# Binder notebook: T-box domain-containing protein from Pancrustacea

Target sequence: MFPTVKVRLSGLEPTASYIVFLDIVPVDDKRYRYVYHSSQWMVAGSGDSPLHHNLYVHPDSAATGQLWMAQGVVAFDKLKLTNNRKPLVRGQISLHSMHKYLPRVHILPTTDLETPAECQACVERALTYTFPETTFITVTAYQNQQVRLRRHYTKFNLNMFYRGNL

Starting binder, the first working design: PSGRGVELDNIFETYLEALAEAGRDPARLIVLLFNVAINPRVSPRIRQLLEQGVDFLASGEYSDEERDELIEAVRRILERYAAALRQ

Modelled complex:
């Protein structure tokens, strides 16, 4: 997953058992494009039809609250994203290209787990956490001939980068 | 502690890892810069500079030295943001 979601867990019952899982939801129903003359993202139209909602169970699940908290950083670094309409393997999440998305982190005690941990009912029972900083746009093949017409930027102004906090 | 539950780890440290993993691959660098630019913690001026960096990389018209200078400048920006979050 890019960028990888990384979290720290606290406030868990040390001896209780939890699963930790993630999904990725669209922020809106819009499709985006990058506009070079204004150097910004613009709405290109209505978003594509929603894909099947996939859950990713963190591979250290299930574990006690003590074990979760002792890890320090819990990283979803093995999660893979795909633009296929259906994931080829468990552990992939299908997303549309050029859409804006938000990851959600879910925590559920295993005592509340009834049937397959990857079911939508588990999301509804779980505590859910979101972080605006993890919002992202799915970008596909970007380089093309039209971009190269902007030759006046070949001397990138590095002074702004070196001169400090903005 | 007040039972907060889940906190995002320092996102700018995560961006620094992604920058290192991207190496010199312009496609991966472009994706990273776009996602940093839309982070609400990033100032409008830094967002504009990152987007100019996207345009630069996407042009394909640059030397290895110019590309490496851009990568280093981005790294310094990310390090400043990462340091600010630790405080």
């Amino acid at each position: 997953m890019f960028p990888t979601v990384k979290v720290r867990l606290s406030g868990l019952e040390p001896t209780a058992s939890y699963i930790v899982f993630l999904d990725i939801v669209p922020v809106d129903d819009k499709r985006y494009r990058y506009v070079y003359h204004s150097s910004q993202w613009m709405v290109a139209g209505s978003g594509d039809s929603p894909l099947h909602h996939n859950l990713y169970v963190h591979p250290d699940s299930a574990a006690t609250g003590q074990l979760w908290m002792a890890q320090g950083v819990v990283a979803f670094d093995k999660l893979k994203l795909t633009n296929n309409r259906k994931p080829l393997v468990r552990g992939q999440i299908s997303l549309h290209s050029m859409h804006k998305y938000l990851p959600r982190v879910h925590i559920l005690p295993t005592t509340d787990l009834e049937t397959p941990a990857e079911c939508q009912a588990c999301v509804e029972r779980a505590l859910t956490y979101t972080f605006p900083e993890t919002t992202f746009i799915t970008v596909t093949a970007y380089q093309n001939q039209q971009v190269r017409l902007r030759r006046h930027y070949t001397k990138f102004n590095l002074n702004m980068f070196y001169r400090g906090n903005l | 502690p007040s039972g907060r539950g889940v906190e995002l780890d320092n996102i700018f440290e995560t961006y620094l890892e992604a920058l290192a993993e991207a190496g010199r691959d312009p496609a991966r660098l472009i994706v990273l810069l776009f996602n940093v630019a839309i982070n609400p913690r990033v100032s409008p001026r830094i967002r504009q500079l990152l987007e100019q960096g996207v345009d630069f990389l996407a042009s394909g018209e640059y030397s290895d030295e110019e590309r490496d200078e851009l990568i280093e400048a981005v790294r310094r920006i990310l390090e400043r943001y990462a340091a600010a979050l630790r405080q």

Every structure and outcome below is computed, not measured, so real binding could differ from what is described.

## 1. E7I/E61V

Two glutamates of the binder are replaced. Glu7 sits in the first strand, where its backbone pairs with the backbone of target Arg8. Glu61, in the loop after helix 3, packs against target Arg151 and forms a salt bridge with it.

The variant comes out level with the working design in the prediction, so neither substitution is carried forward. Ile7 keeps the backbone pairing, while Val61 has no steady contact with the target. Since the outcome barely moves, the salt bridge to Arg151 probably contributes little here, perhaps because it is exposed to water.

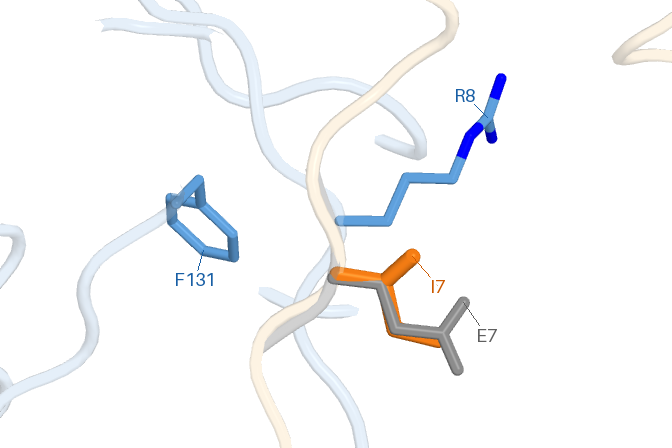
E7I, with the old side chain in gray, the new one in orange and target residues Arg8 and Phe131 in blue. Dashes in these pictures mark polar contacts in a single prediction; only those that persist from model to model count as bonds in the text.

## 2. F34R

Phe34 lies in helix 2 of the binder and packs against target residues Tyr34, Trp41, Val139 and Tyr142. The substitution puts a long, positively charged side chain there.

The variant comes out far behind in the prediction, and the working design keeps Phe34. Arg34 still packs on target Tyr34 and Trp41 and gains a hydrogen bond to Tyr36, but it loses Val139 and Tyr142. A likely reason is the cost of placing a full charge in a largely aromatic and greasy pocket, which one new hydrogen bond does not repay.

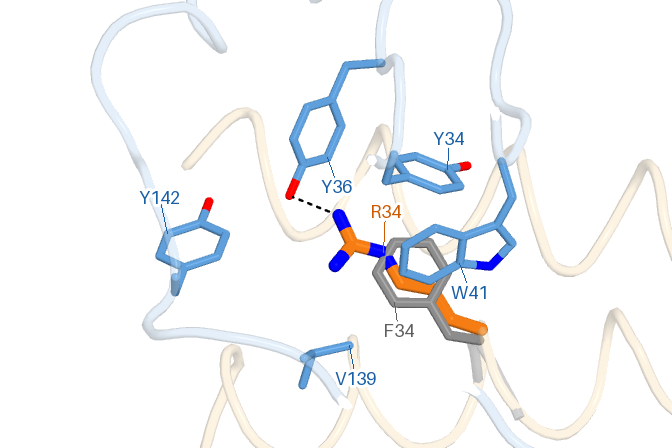
F34R beside target residues Tyr34, Tyr36, Trp41, Val139 and Tyr142.

## 3. D9I/N39H

Asp9 follows the binder's first strand. Its backbone pairs with that of target Lys6, and its side chain packs on Lys6 and Val73 and forms a salt bridge with Arg8. Asn39, in the loop after helix 2, packs on target Glu133.

This variant comes out behind in the prediction, and neither substitution is kept. Ile9 holds the backbone pairing and packs on Lys6, Val7, Arg8 and Val73, but cannot form the salt bridge. His39 still packs on Glu133, yet the neighboring binder residue Arg41 loses its own salt bridge to that glutamate. Lost charge pairing may explain the result, though the two substitutions cannot be separated.

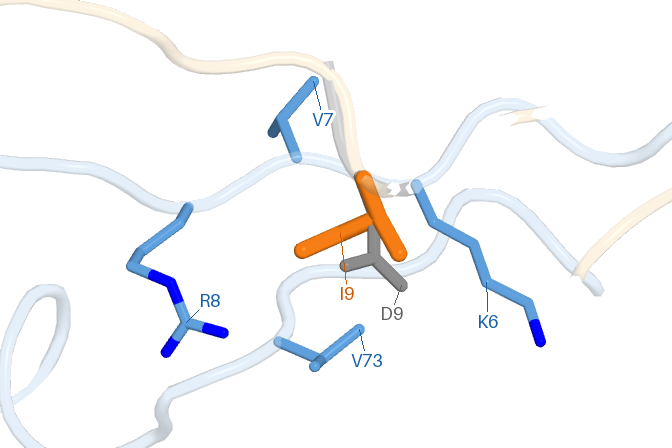
D9I beside target residues Lys6, Val7, Arg8 and Val73.

## 4. F34H

Position 34 of the binder is changed again, this time to histidine. The working design still has Phe34, packed against target Tyr34, Trp41, Val139 and Tyr142.

The variant comes out ahead in the prediction, and His34 joins the working design. It packs on target Tyr34 and Trp41 but no longer on Val139 or Tyr142; Ala27 of the binder now touches Tyr142. Like arginine, histidine gives up two contacts of the phenylalanine, so contact count alone does not separate the two. Histidine is aromatic and can be uncharged, which probably suits these aromatic neighbors better.

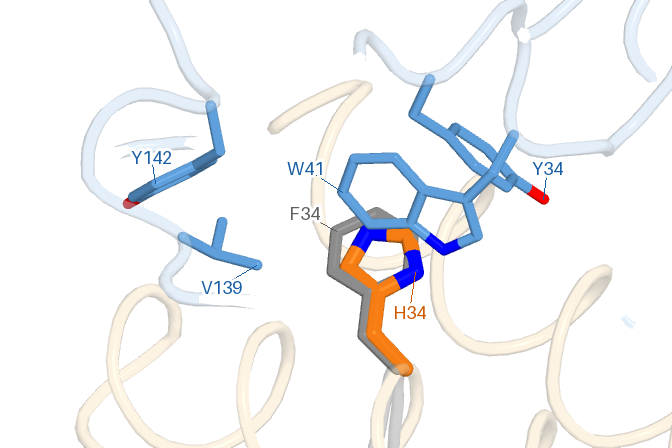
F34H beside target residues Tyr34, Trp41, Val139 and Tyr142.

## 5. E51Y/D55N

Both positions are in helix 3 of the binder, one turn apart. Glu51 packs on target Ser39, and Asp55 forms a hydrogen bond to the same serine.

The variant comes out ahead in the prediction, and both substitutions are carried forward. Tyr51 packs on target Tyr34, Ser39 and Trp41. Asn55 hydrogen-bonds to Tyr34 and Ser39 and packs on Tyr36. Elsewhere, the side chains of binder Asn35 and Arg80 gain hydrogen bonds to the backbones of target Met1 and Gly164. Removing two negative charges while adding an aromatic ring and a neutral polar group probably suits this patch, but the share of each substitution is unknown.

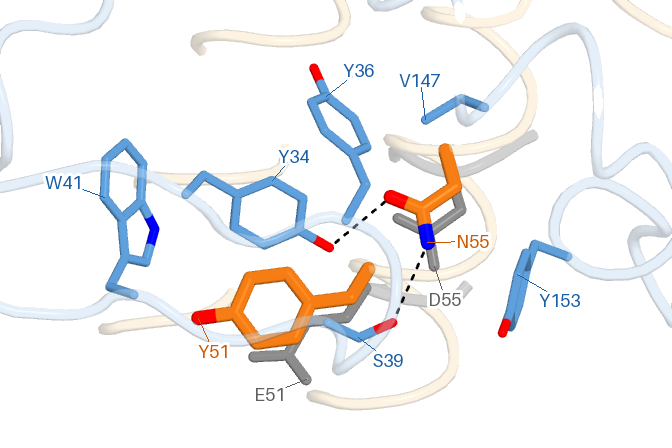
E51Y and D55N beside target residues Tyr34, Tyr36, Ser39, Trp41, Val147 and Tyr153.

## 6. F56L

Phe56, also in helix 3, packs on target Thr154 in the working design. Leucine is smaller and has no ring.

The prediction puts this variant level with the working design, which keeps Phe56. Leu56 packs on target Phe156 instead of Thr154, and binder Asn35 loses its hydrogen bond to the backbone of Met1. One greasy side chain seems to serve about as well as the other here.

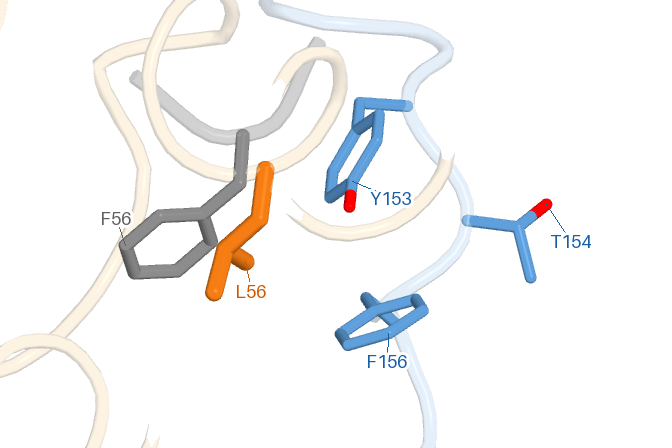
F56L beside target residues Tyr153, Thr154 and Phe156.

## 7. L8I/E17D

Leu8, in the binder's first strand, packs on target Phe131, Glu133 and Thr134. Glu17, in helix 1, forms a salt bridge with target Lys6. Both substitutions are conservative: one changes the branching of a greasy side chain, the other shortens an acid.

The variant nevertheless comes out behind in the prediction, and both original residues stay. Ile8 touches the same three target residues, and Asp17 keeps the salt bridge. The visible losses lie elsewhere: Asn35 no longer bonds to Met1, and Arg41 no longer packs on Glu133. The contacts do not clearly explain the result.

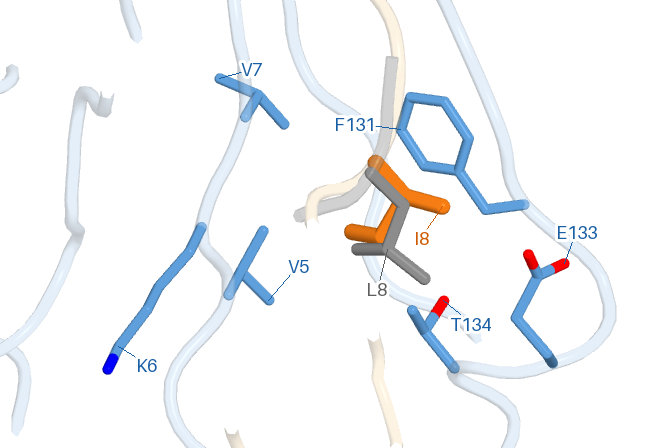
L8I beside target residues Val5, Lys6, Val7, Phe131, Glu133 and Thr134.

## 8. N39K/A73M

Asn39 packs on target Glu133 from the loop after helix 2. Ala73, in helix 4, packs on target Phe161. Lysine brings a positive charge near the glutamate, and methionine brings a longer greasy chain near the phenylalanine.

The variant comes out far behind in the prediction, and neither substitution is kept. Lys39 and Met73 both lack steady target contacts. Binder Asp9 also loses target Val73, and binder Ile11 loses Glu133 and Thr134. Methionine may be too large for the space alanine fills, but the pairing leaves the cause open.

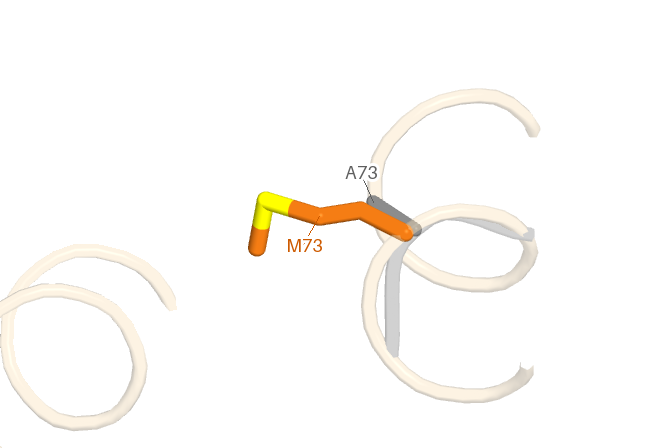
A73M, with the old binder laid onto the new pose; no target residue is close enough to be drawn.

## 9. A58H

Ala58, in helix 3, packs on target Tyr36. Histidine adds both bulk and the ability to hydrogen-bond.

The variant comes out behind in the prediction, so Ala58 remains. His58 does pack on Tyr36 and forms a hydrogen bond to it, but binder Asn55 loses its packing on that tyrosine. At the far end of the interface, Arg80 and Tyr81 lose Gly164 and Leu166. The larger side chain probably crowds its neighbors, costing more than its new bond returns.

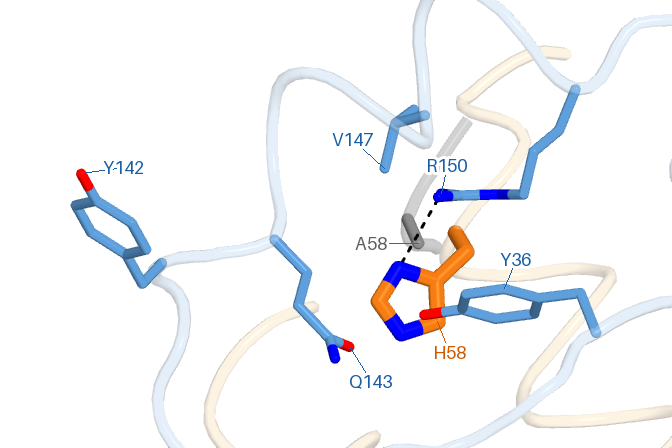
A58H beside target residues Tyr36, Tyr142, Gln143, Val147 and Arg150.

## 10. P1M/G5R

Pro1, at the start of the binder, has no steady target contact. Gly5, in the first strand, pairs backbone to backbone with target Ser10.

The variant comes out level in the prediction, and the working design is unchanged. Met1 of the binder also makes no steady contact. Arg5 preserves the backbone pairing and adds packing on Ser10. The strand pairing does not depend on the side chain, which may be why the change matters so little.

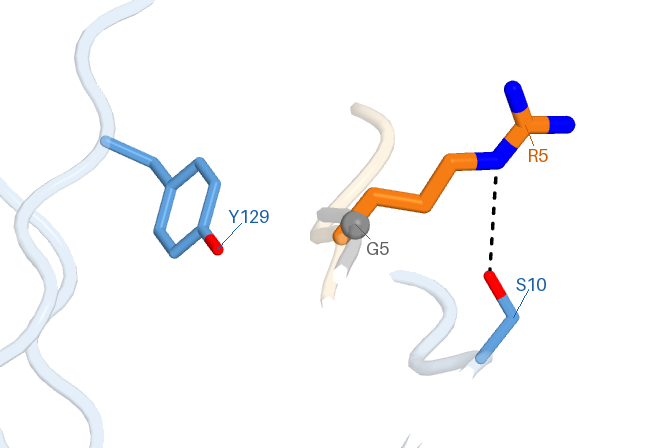
G5R beside target residues Ser10 and Tyr129.

## 11. R41I/L70Q

Arg41, in the loop before helix 3, packs on target Glu133 and forms a salt bridge with it. Leu70, in helix 4, packs on target Phe156.

The variant comes out behind in the prediction, and both substitutions are dropped. Ile41 makes only slight contact with Glu133, Gln70 only slight contact with Leu158, and the binder shifts on the target. Losing a charge pair at one site and a greasy contact at the other fits the result, without showing which matters more.

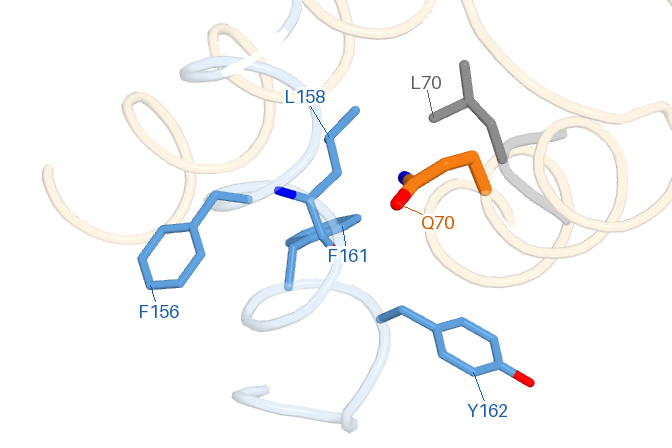
L70Q beside target residues Phe156, Leu158, Phe161 and Tyr162.

## 12. Y51F/N55V

The two helix 3 positions from variant 5 are revisited. Tyr51 packs on target Tyr34, Ser39 and Trp41; Asn55 hydrogen-bonds to Tyr34 and Ser39 and packs on Tyr36. Both substitutions remove polar groups.

The variant comes out far behind in the prediction, so Tyr51 and Asn55 stay. Phe51 still packs on Tyr34 and Ser39 but loses Trp41. Val55 packs on Tyr36 and Tyr153 but cannot form the hydrogen bonds. This patch probably needs polar groups as well as greasy surface, though the two changes are not isolated.

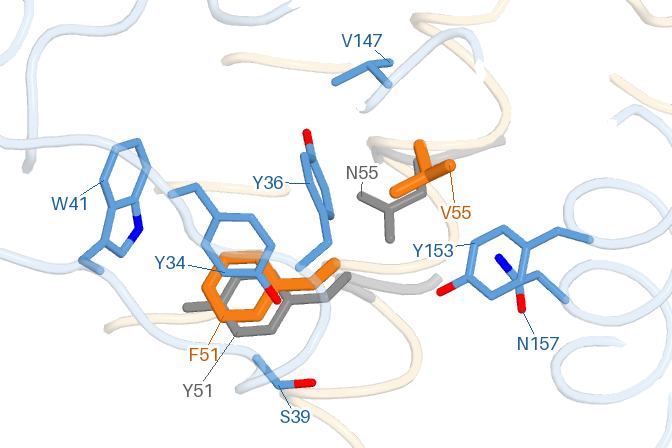
Y51F and N55V beside target residues Tyr34, Tyr36, Ser39, Trp41, Val147, Tyr153 and Asn157.

## 13. L8A

Leu8 of the first strand is tested alone, cut back to alanine. In the working design it packs on target Phe131, Glu133 and Thr134.

The variant comes out behind in the prediction, and Leu8 stays. Ala8 reaches only Phe131, and binder Arg41 loses its salt bridge to Glu133. The smaller side chain probably leaves too little greasy contact.

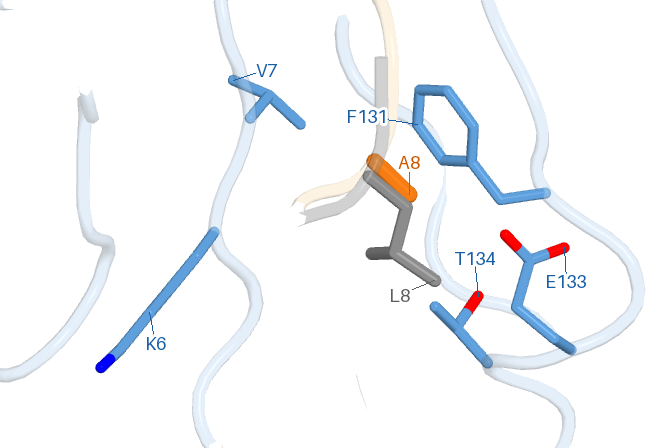
L8A beside target residues Lys6, Val7, Phe131, Glu133 and Thr134.

## 14. R4L

Arg4 lies just before the binder's first strand and only grazes target Ser10, Gly11, Leu127 and Tyr129. Leucine swaps its charge for a compact greasy group.

The variant comes out level in the prediction, and Arg4 is retained. Leu4 packs on target Leu12 and Leu127, while Arg80 loses its bond to the backbone of Gly164. The new greasy contact may simply offset what is lost.

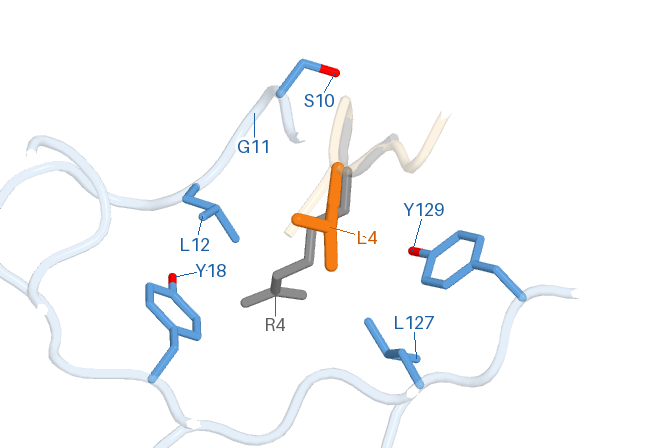
R4L beside target residues Ser10, Gly11, Leu12, Tyr18, Leu127 and Tyr129.

## 15. E61H

Glu61 packs on target Arg151 and forms a salt bridge with it. Histidine replaces the acid with an aromatic ring.

The prediction again shows no real difference, and Glu61 stays. The salt bridge is gone, and the backbone of His61 hydrogen-bonds to target Thr154 instead. That exchange may roughly balance.

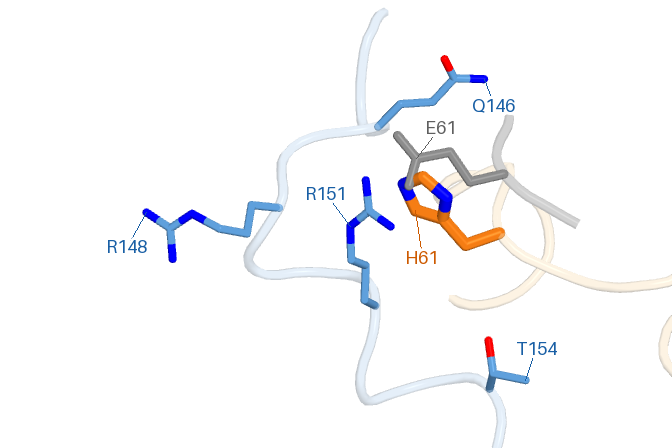
E61H beside target residues Gln146, Arg148, Arg151 and Thr154.

## 16. E61Y

The same loop position now receives tyrosine, which is larger and also aromatic, in place of the glutamate that pairs with target Arg151.

This variant is on a par with the working design in the prediction and is not carried forward. Tyr61 packs on Arg151 and Thr154 without the salt bridge. Packing probably makes up for the lost charge pair.

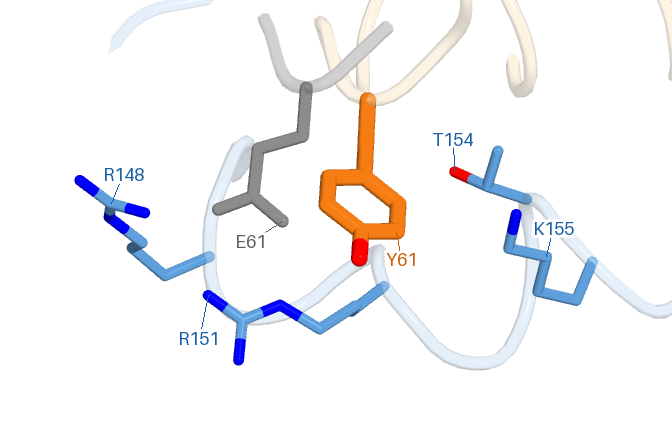
E61Y beside target residues Arg148, Arg151, Thr154 and Lys155.

## The overall best design

The best design is the one reached at variant 5, carrying F34H/E51Y/D55N. It comes out far ahead of the starting binder in the prediction.

Final sequence: PSGRGVELDNIFETYLEALAEAGRDPARLIVLLHNVAINPRVSPRIRQLLYQGVNFLASGEYSDEERDELIEAVRRILERYAAALRQ

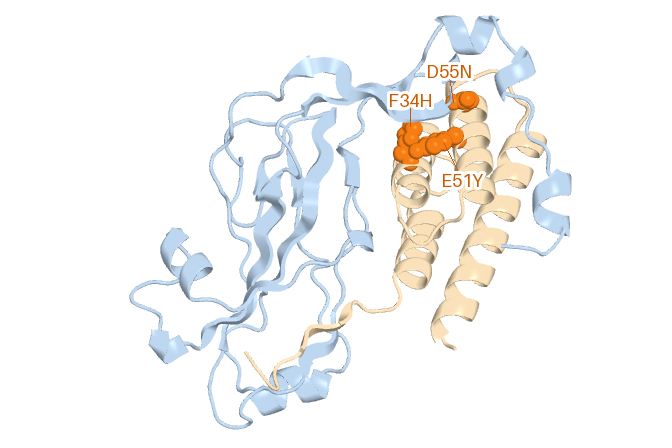
The whole final complex, with the target in pale blue, the binder in pale orange and the side chains that differ from the start as orange spheres.

## What this target wants from a binder

The predictions favor a binder that meets target Tyr34, Ser39 and Trp41 with aromatic side chains that also carry polar groups. At binder position 34, histidine is favored over phenylalanine, and arginine is strongly disfavored. At positions 51 and 55, tyrosine with asparagine is favored over both the acidic pair and the purely greasy one, although these residues were only ever changed together.

In the first strand, position 8 favors leucine: alanine alone falls behind, and isoleucine does so alongside a second change. Charge pairing with target Arg8 and Glu133, through binder Asp9 and Arg41, looks worth keeping, but each was tested only in company. Position 58 favors a small residue. Position 73 may as well, and position 70 may need a greasy one, with the same caution about paired changes.

Other places are forgiving. Position 61 accepts acidic, greasy or aromatic residues with little predicted change, and positions 4, 5 and 56 also tolerate substitution. What to avoid is a full positive charge at position 34, extra bulk at position 58, and stripping the polar groups from positions 51 and 55 together. A new contact is no guarantee of a gain: Arg34 and His58 each add a hydrogen bond and still fall behind.